User: The target is the RNA-binding S4 domain protein from Thermodesulfobium, and the binder is a nanobody. Residues are numbered sequentially along each chain.
Target sequence: MRLDKWLKVTGLIKRRAIAKEMCESGFVLVNGRIGKPDYSVRVGDKIEIVSPKLVTVIVEDELPKRGFGYKIST
Starting nanobody, the first parent: EVQLQASGGGLVQPGGSLRLSCAASGITLSNYLNSWYRQAPGKQREVVATITTEGRAGYQDSVEGRFTISRDMAKNTVYLQMNSLKPEDTAVYFCNAFQFFPGRRRYWGQGTQVTVSS

Backbone model:
Amino acid sequence: MRLDKWLKVTGLIKRRAIAKEMCESGFVLVNGRIGKPDYSVRVGDKIEIVSPKLVTVIVEDELPKRGFGYKIST
Amino acid sequence: EVQLQASGGGLVQPGGSLRLSCAASGITLSNYLNSWYRQAPGKQREVVATITTEGRAGYQDSVEGRFTISRDMAKNTVYLQMNSLKPEDTAVYFCNAFQFFPGRRRYWGQGTQVTVSS
Repeated sequence: MRLDKWLKVTGLIKRRAIAKEMCESGFVLVNGRIGKPDYSVRVGDKIEIVSPKLVTVIVEDELPKRGFGYKIST
Repeated sequence: EVQLQASGGGLVQPGGSLRLSCAASGITLSNYLNSWYRQAPGKQREVVATITTEGRAGYQDSVEGRFTISRDMAKNTVYLQMNSLKPEDTAVYFCNAFQFFPGRRRYWGQGTQVTVSS
């Protein structure tokens, strides 16, 4: 699943268009690198979402449902 | 009035180094996500490096390990150290300050040309 869609489907970012813009603007890191909107998410990926606070998650499902498919990382 | 002044571009040979600077006035850079973008002829502008308000740096795959973003809070300036330059790094480089929340604000600097050619 595309990163921008995955962020929307999980509910980590509420709107697909916002998720895409955040990826394109460098607010989303995948394994420490800038995540492009079309990056294919994989189980075990570390996703860091920046703004206003850093939220770090570990991908548990590449095809998630709302509210699922990740765990919060500290 | 907000101004971002990018500088430090030039002509270098492959394997060379350059340091770009982006000095800001009218805003405090630490309140924004600071980024360097580049745009090659005929291509879309792309983000190559980011540094967060908390100091977390992120890089595009193609520059990771070669470019380093940093900032000097006393000078209100963000830097891009570019090492091991390749011809594909040839582009106009732009600095950017972006605050997505609460009130989505974005400021661009003027471009500085980087040319990597033998």
Every structure and every verdict on binding here comes from computation; nothing has been measured. What does the model make of the first design, with Glu54 to Met in CDR2 and Phe98 to Trp in CDR3?

Advisor: It ranks far lower than the parent, which stays. In the parent, Phe98 sits against the target's Ser25 and Phe27, while Glu54 only grazes the target's Leu54. With both edits, the model finds no pose it trusts, so there are no new contacts to read. Trp is bulkier than Phe and Met gives up a negative charge; either could be at fault, and the pair can't say which.

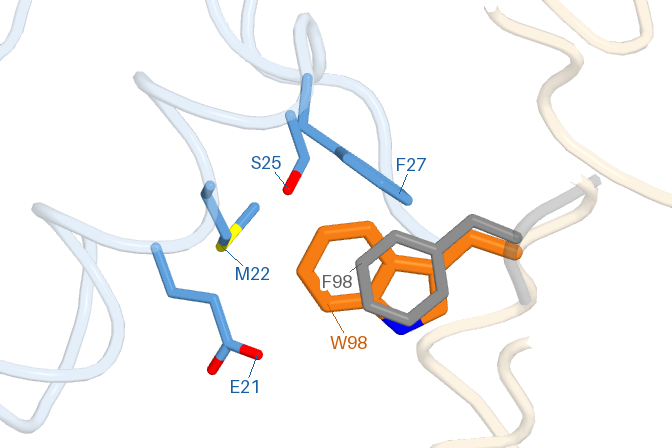
Close-up of the Phe98 to Trp edit, with the old side chain in gray, the new one in orange and the target's Glu21, Met22, Ser25 and Phe27 in blue. Dashes in these pictures mark polar contacts in a single prediction; the text follows the consensus of the predictions, so the two can differ.

User: Next, Leu33 to Ile in CDR1 together with Phe100 to Ile in CDR3?

Advisor: This design is less likely to bind, by the model, and the parent is kept. Leu33 rests on the target's Phe27. Phe100 reaches further, covering Ile18, Glu21, Met22 and Phe27. The prediction gives no dependable placement for the double edit. Ile is greasy too, but it lacks the flat aromatic ring of Phe100, which may matter on this mostly nonpolar patch. Leu33 to Ile is a subtler change of shape, and its share is unknown.

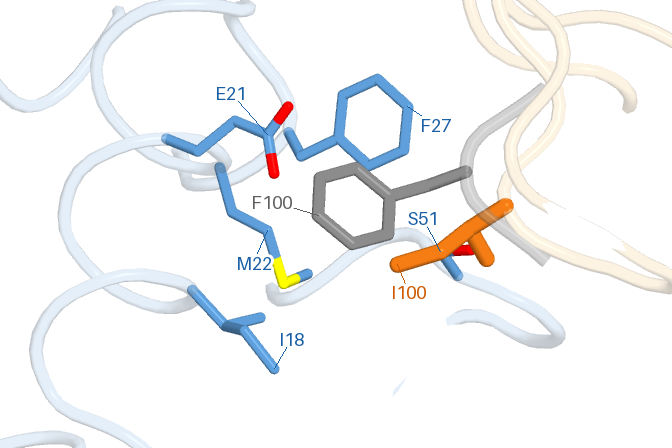
Close-up of the Phe100 to Ile edit, with the target's Ile18, Glu21, Met22, Phe27 and Ser51.

User: What about a single edit in CDR2, Arg56 to Glu?

Advisor: It comes out far behind in the prediction, so Arg56 remains. In the parent, Arg56 lies against the target's Leu29 and forms a salt bridge with its Glu48. Glu at 56 would set negative against negative, a likely reason for the loss of any trustworthy pose. Since this is the only edit, the drop belongs to position 56.

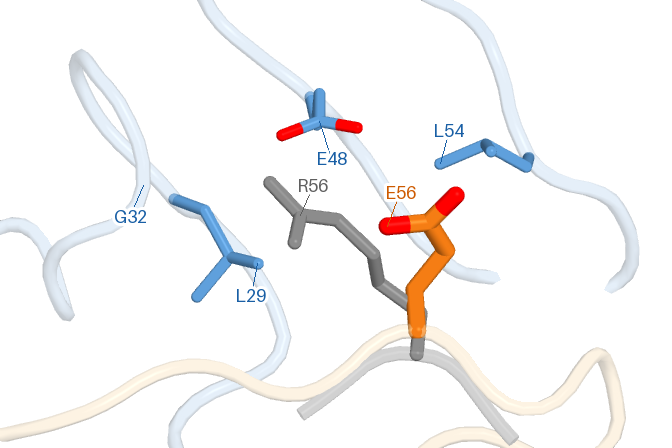
Close-up of the Arg56 to Glu edit, with the target's Leu29, Gly32, Glu48 and Leu54.

User: And a neutral residue there, Arg56 to Asn, with Phe98 to Tyr in CDR3?

Advisor: Again the design ranks far lower, and the parent holds. Asn is polar but uncharged, so it can't replace the salt bridge to the target's Glu48. Tyr98 keeps an aromatic ring but adds a hydroxyl where Phe98 met Ser25 and Phe27. The model commits to no pose. Losing the charge at 56 is a plausible cause, though the edit at 98 may contribute.

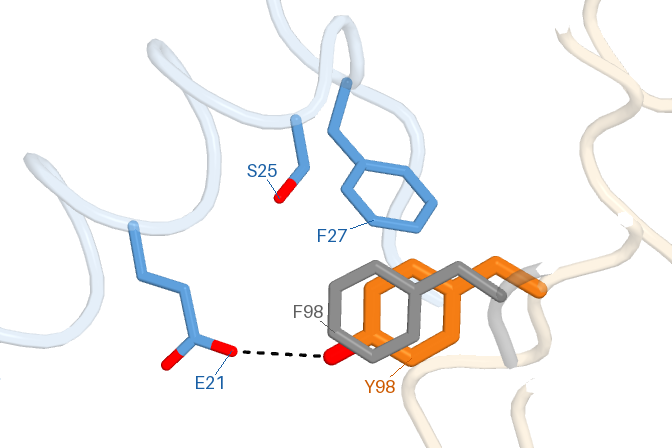
Close-up of the Phe98 to Tyr edit, with the target's Glu21, Ser25 and Phe27.

User: Now Tyr59 to Leu in CDR2 and Phe100 to Lys in CDR3?

Advisor: The prediction places it behind the parent, which carries on. Here the pose can be read. Residue 59 keeps its backbone-to-backbone hydrogen bond with the target's Ile34, whereas Lys100 gives up all of Phe100's packing and merely brushes Ser51. Phe98 also lets go of Ser25, and Phe101 of Ser51; Val47 gains Gly26. A charged side chain probably suits this greasy patch poorly, though Leu59 isn't cleared of blame.

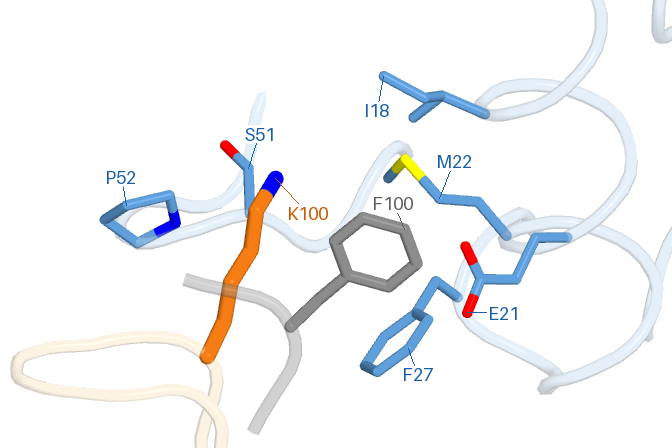
Close-up of the Phe100 to Lys edit, with the target's Ile18, Glu21, Met22, Phe27, Ser51 and Pro52.

User: Staying in CDR2, how about Thr50 to Phe with Tyr59 to Met?

Advisor: This one is much less likely to bind, by the model, and neither edit is kept. Thr50 is a small residue resting on the target's Gly26, and Tyr59 holds Ile34 through its backbone. Phe is far larger than Thr and may not fit in that space, but no reliable pose exists to show it, and Met59 was changed at the same time.

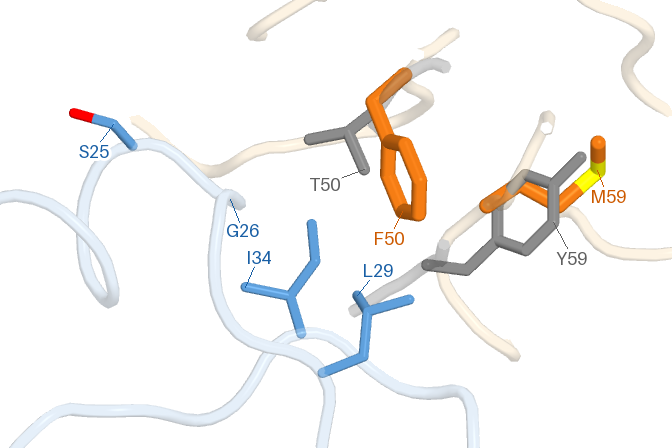
Close-up of the Thr50 to Phe and Tyr59 to Met edits, with the target's Ser25, Gly26, Leu29 and Ile34.

User: Ser35 to Arg in CDR1, plus Phe100 to Gly in CDR3?

Advisor: The design falls far behind in the prediction, leaving the parent in place. Gly has no side chain to cover Ile18, Glu21, Met22 and Phe27 as Phe100 does. Ser35 only skims the target's Ser25, and Arg there brings both bulk and charge. Either change could hurt, and the model offers no confident arrangement that would separate them.

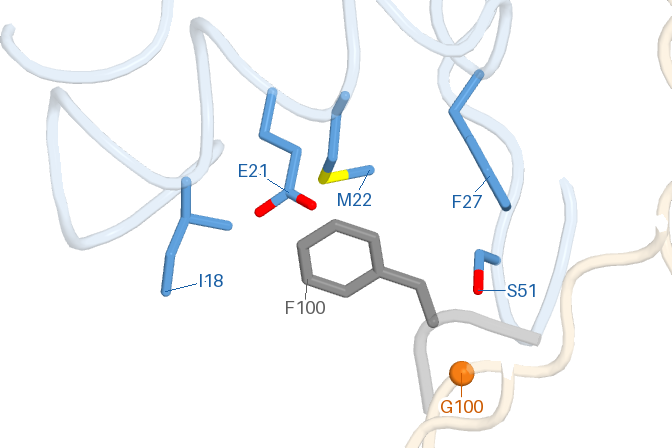
Close-up of the Phe100 to Gly edit, laid onto the earlier design's pose, with the target's Ile18, Glu21, Met22, Phe27 and Ser51.

User: What if Leu33 becomes Arg in CDR1 and Phe98 becomes Tyr in CDR3?

Advisor: It ranks lower, and the parent is unchanged. Both parent residues touch the target's Phe27, Leu33 from CDR1 and Phe98 from CDR3. Arg33 would put a positive charge beside that aromatic residue in place of a nonpolar side chain, which may weaken the packing. Without a credible pose, that stays an inference, and Tyr98 shares the uncertainty.

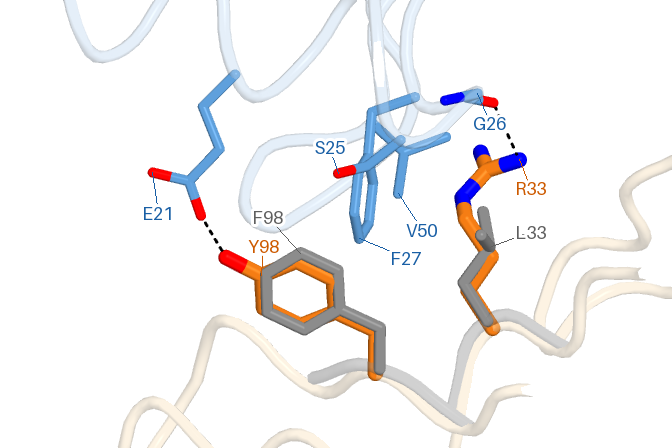
Close-up of the Leu33 to Arg and Phe98 to Tyr edits, with the target's Glu21, Ser25, Gly26, Phe27 and Val50.

User: Then Glu54 to Phe in CDR2 and Phe100 to Ser in CDR3?

Advisor: By the model, binding becomes much less likely, so both edits are dropped. Ser100 is small and polar, a poor stand-in for the broad packing of Phe100. Phe54 trades a charge for a greasy ring near the target's Leu54, which might have been expected to help there. The pose is too uncertain to tell whether it does.

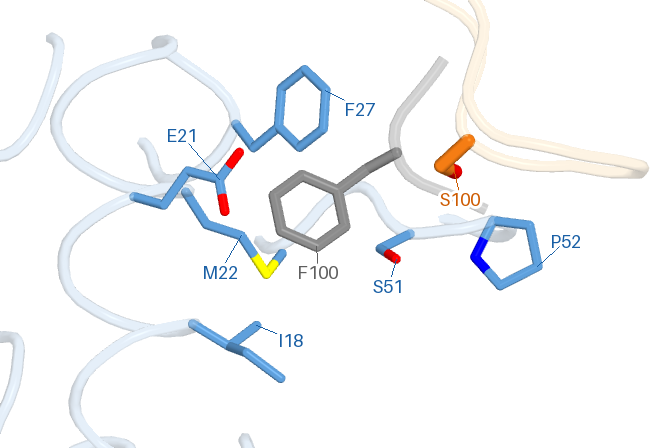
Close-up of the Phe100 to Ser edit, with the target's Ile18, Glu21, Met22, Phe27, Ser51 and Pro52.

User: Try Tyr59 to Asn in CDR2, on its own.

Advisor: This design ranks higher than the parent and replaces it, so Asn59 is carried forward. The listed contact is the same before and after: the backbone of residue 59 hydrogen-bonds to the backbone of the target's Ile34. The gain can be credited to this edit, since it is alone, but the contacts don't explain it.

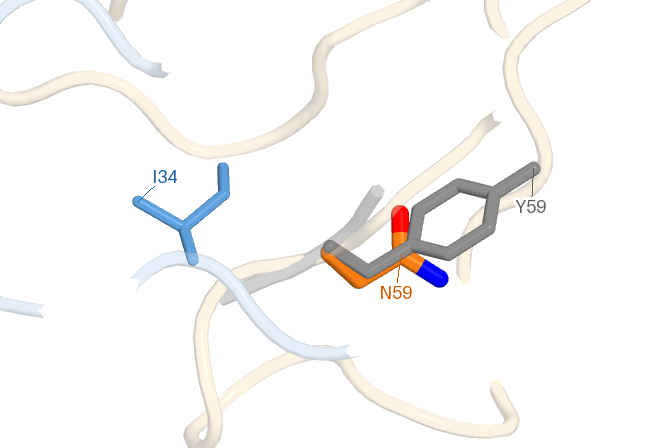
Close-up of the Tyr59 to Asn edit, with the target's Ile34.

User: On that new parent, Glu54 to Trp in CDR2 and Arg106 to Ser in CDR3?

Advisor: It comes out far behind, and the Asn59 parent stays. Trp54 does gain packing, on the target's Val50 and Leu54, where Glu54 had only grazed Lys53 and Leu54. Against that, Ser106 loses the hydrogen bond Arg106 made to Ser25, and Phe100 no longer covers Ile18. More greasy contact at 54 evidently doesn't make up for the rest, but the pair hides which edit costs more.

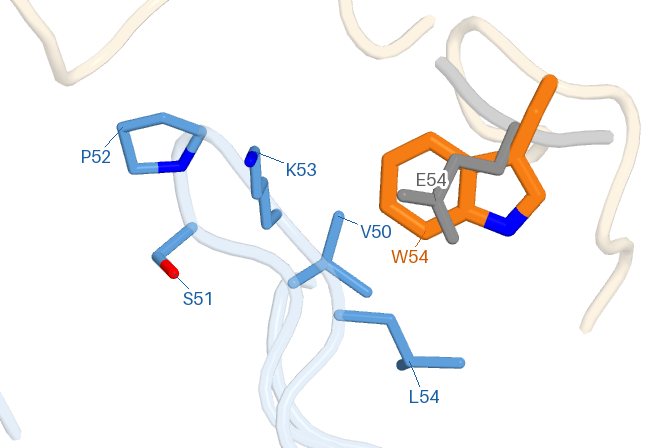
Close-up of the Glu54 to Trp edit, with the target's Val50, Ser51, Pro52, Lys53 and Leu54.

User: Thr53 to Pro in CDR2, with Arg106 to Asn in CDR3?

Advisor: The model rates this design more likely to bind, and it becomes the parent with both edits. Asn106, like Ser106 before it, has no steady contact, so losing the bond to Ser25 needn't sink a design. Pro53 just touches the target's Val50, where Thr53 touched Pro52. Elsewhere, Leu33 gains Gly26 and Arg56 now also packs on Glu48. Those gains may help, but neither edit can claim them alone.

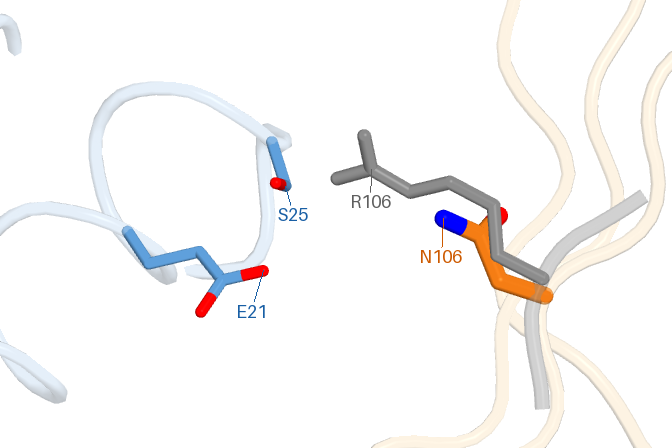
Close-up of the Arg106 to Asn edit, with the target's Glu21 and Ser25.

User: Two neighbors in CDR3 now: Phe98 to Gly and Gln99 to Arg?

Advisor: The prediction puts it ahead, so Gly98 and Arg99 join the parent. On paper this looks like a loss: Phe98 packed on Ser25 and Phe27, while Gly98 only brushes Phe27. Arg99 adds a light touch on Phe27 where Gln99 had no steady contact. The contacts don't account for the gain, and the two edits can't be separated. Still, a large aromatic at 98 is clearly not essential here.

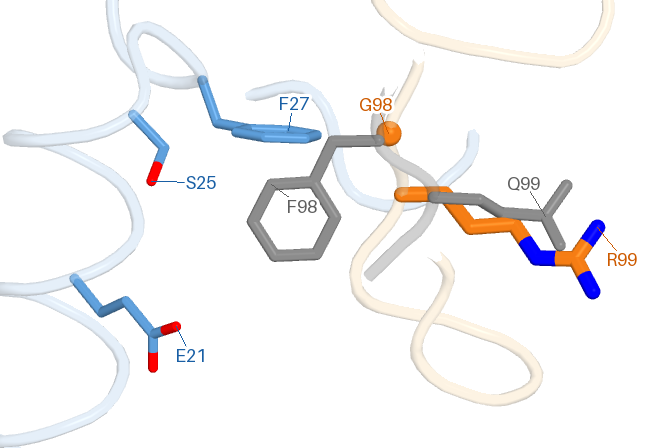
Close-up of the Phe98 to Gly and Gln99 to Arg edits, with the target's Glu21, Ser25 and Phe27.

User: How about Ala57 to Pro in CDR2 and Arg105 to Leu in CDR3?

Advisor: It ranks level with the parent, which is retained. Residue 57 skims the target's Leu29 and Gly32 either way, and residue 105 has no steady contact as Arg or as Leu. With so little touching the target, a flat result is unsurprising.

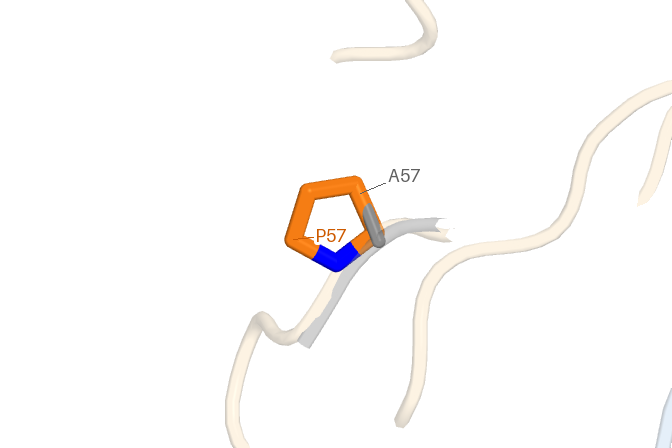
Close-up of the Ala57 to Pro edit, where no target residue is close enough to be drawn.

User: And Gly103 to Asp with Arg105 to Leu, both in CDR3?

Advisor: There is no real change in rank, and the parent stays. Neither position holds the target steadily before or after. The binder's Tyr37 does gain a side-chain hydrogen bond to the backbone of Ser25, yet that extra contact brings no predicted advantage.

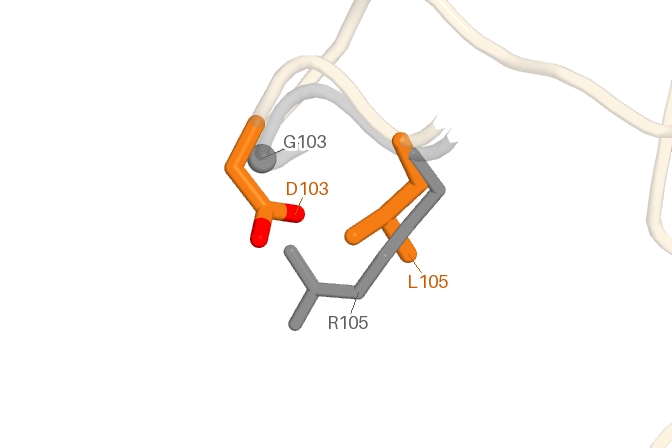
Close-up of the Gly103 to Asp and Arg105 to Leu edits, where no target residue is close enough to be drawn.

User: In CDR1, Thr28 to Ile and Asn31 to Arg?

Advisor: The model sees this design and the parent as about equally likely to bind, so neither edit is adopted. Both residues lack steady target contacts, old or new. Changing polarity at 28 and charge at 31 appears to matter little from there.

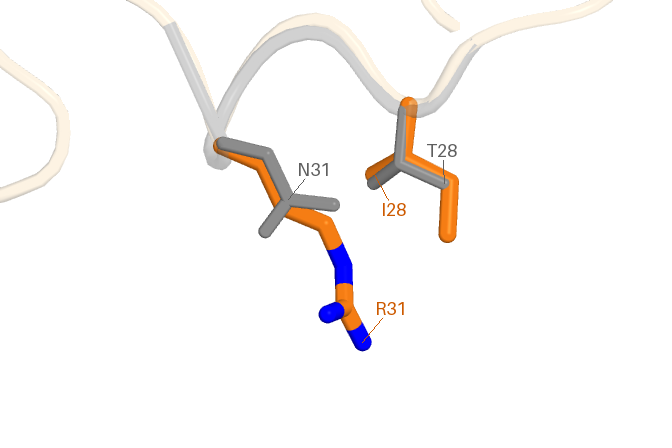
Close-up of the Thr28 to Ile and Asn31 to Arg edits, where no target residue is close enough to be drawn.

User: Back to CDR2, Asn59 to Asp, with Gly98 to Leu in CDR3?

Advisor: It ranks far lower despite contacts that look richer, and the parent is kept. Asp59 keeps the backbone bond to Ile34 and adds a salt bridge with the target's Arg33; Leu98 packs on Phe27. The one listed loss is Arg56's packing on Glu48. That seems too small to explain so large a drop, and the cause remains open.

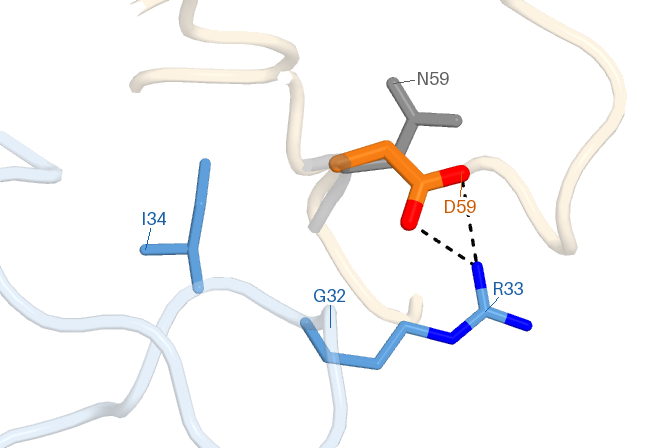
Close-up of the Asn59 to Asp edit, with the target's Gly32, Arg33 and Ile34.

User: Asn59 to Met, then, with Arg99 to Ser in CDR3?

Advisor: This design is much less likely to bind, by the model, and the parent stands. Met59 keeps the backbone bond to Ile34, and Ser99 still grazes Phe27. The losses are elsewhere: Glu54's side-chain hydrogen bond to the backbone of the target's Leu54, and Arg104's salt bridge with Glu21. Phe101 gains Pro52. Losing two polar contacts may explain the fall, but not which edit caused it.

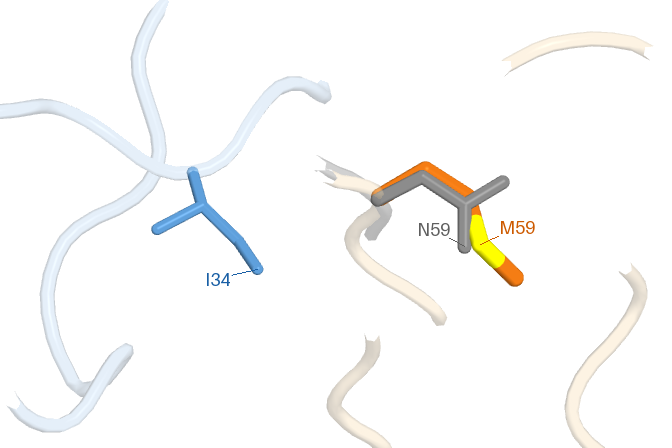
Close-up of the Asn59 to Met edit, with the target's Ile34.

User: Which design is the overall best, and how does it compare with the start?

Advisor: It is the parent carrying Thr53 to Pro, Tyr59 to Asn, Phe98 to Gly, Gln99 to Arg and Arg106 to Asn. It ranks far higher than the starting nanobody, and its predicted interface is confident.
Final sequence: EVQLQASGGGLVQPGGSLRLSCAASGITLSNYLNSWYRQAPGKQREVVATITPEGRAGNQDSVEGRFTISRDMAKNTVYLQMNSLKPEDTAVYFCNAGRFFPGRRNYWGQGTQVTVSS

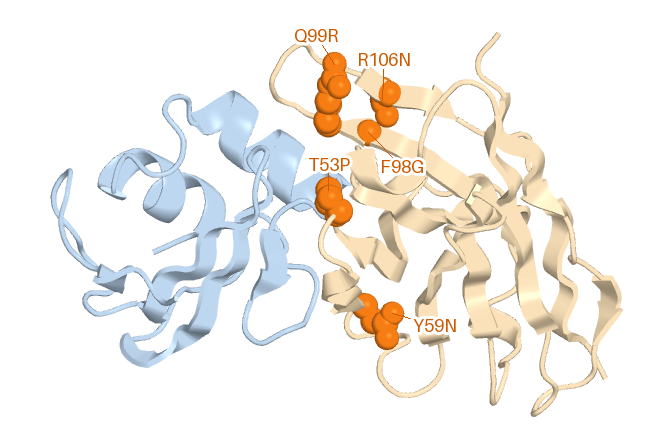
The whole final complex, with the target in pale blue, the binder in pale orange and the side chains that differ from the start as orange spheres.

User: So what does this target want from a binder?

Advisor: The predictions favor a positive charge at 56, facing the target's Glu48; Glu there fails alone, and Asn fails alongside another edit. They favor a large aromatic at 100, over Glu21, Met22 and Phe27: Ile, Lys, Gly and Ser all rank lower, though always with a second edit. A nonpolar Leu at 33, against Phe27, looks worth keeping, with the same caution. So does a small residue at 50, beside Gly26, where only Phe was tried.

Glu54 is best left alone. Met, Phe and Trp there all come with large drops, each in a pair, and in the final design Glu54 bonds to the backbone of Leu54. Arg104, paired with Glu21, and Asp61, paired with Arg33, complete the charged contacts, though neither was edited.

At 59, Asn is favored over Tyr. Leu, Met and Asp did poorly in company, even where the backbone bond to Ile34 survived, so that bond alone is no guarantee. Position 98 tolerates Gly when 99 is Arg, so its aromatic can go. Positions 28, 31, 57, 103 and 105 appear to offer little leverage.

Above all, avoid putting a negative charge at 56, and don't judge an edit by added contacts alone: Trp54 and Asp59 both gained some in designs that fell far behind.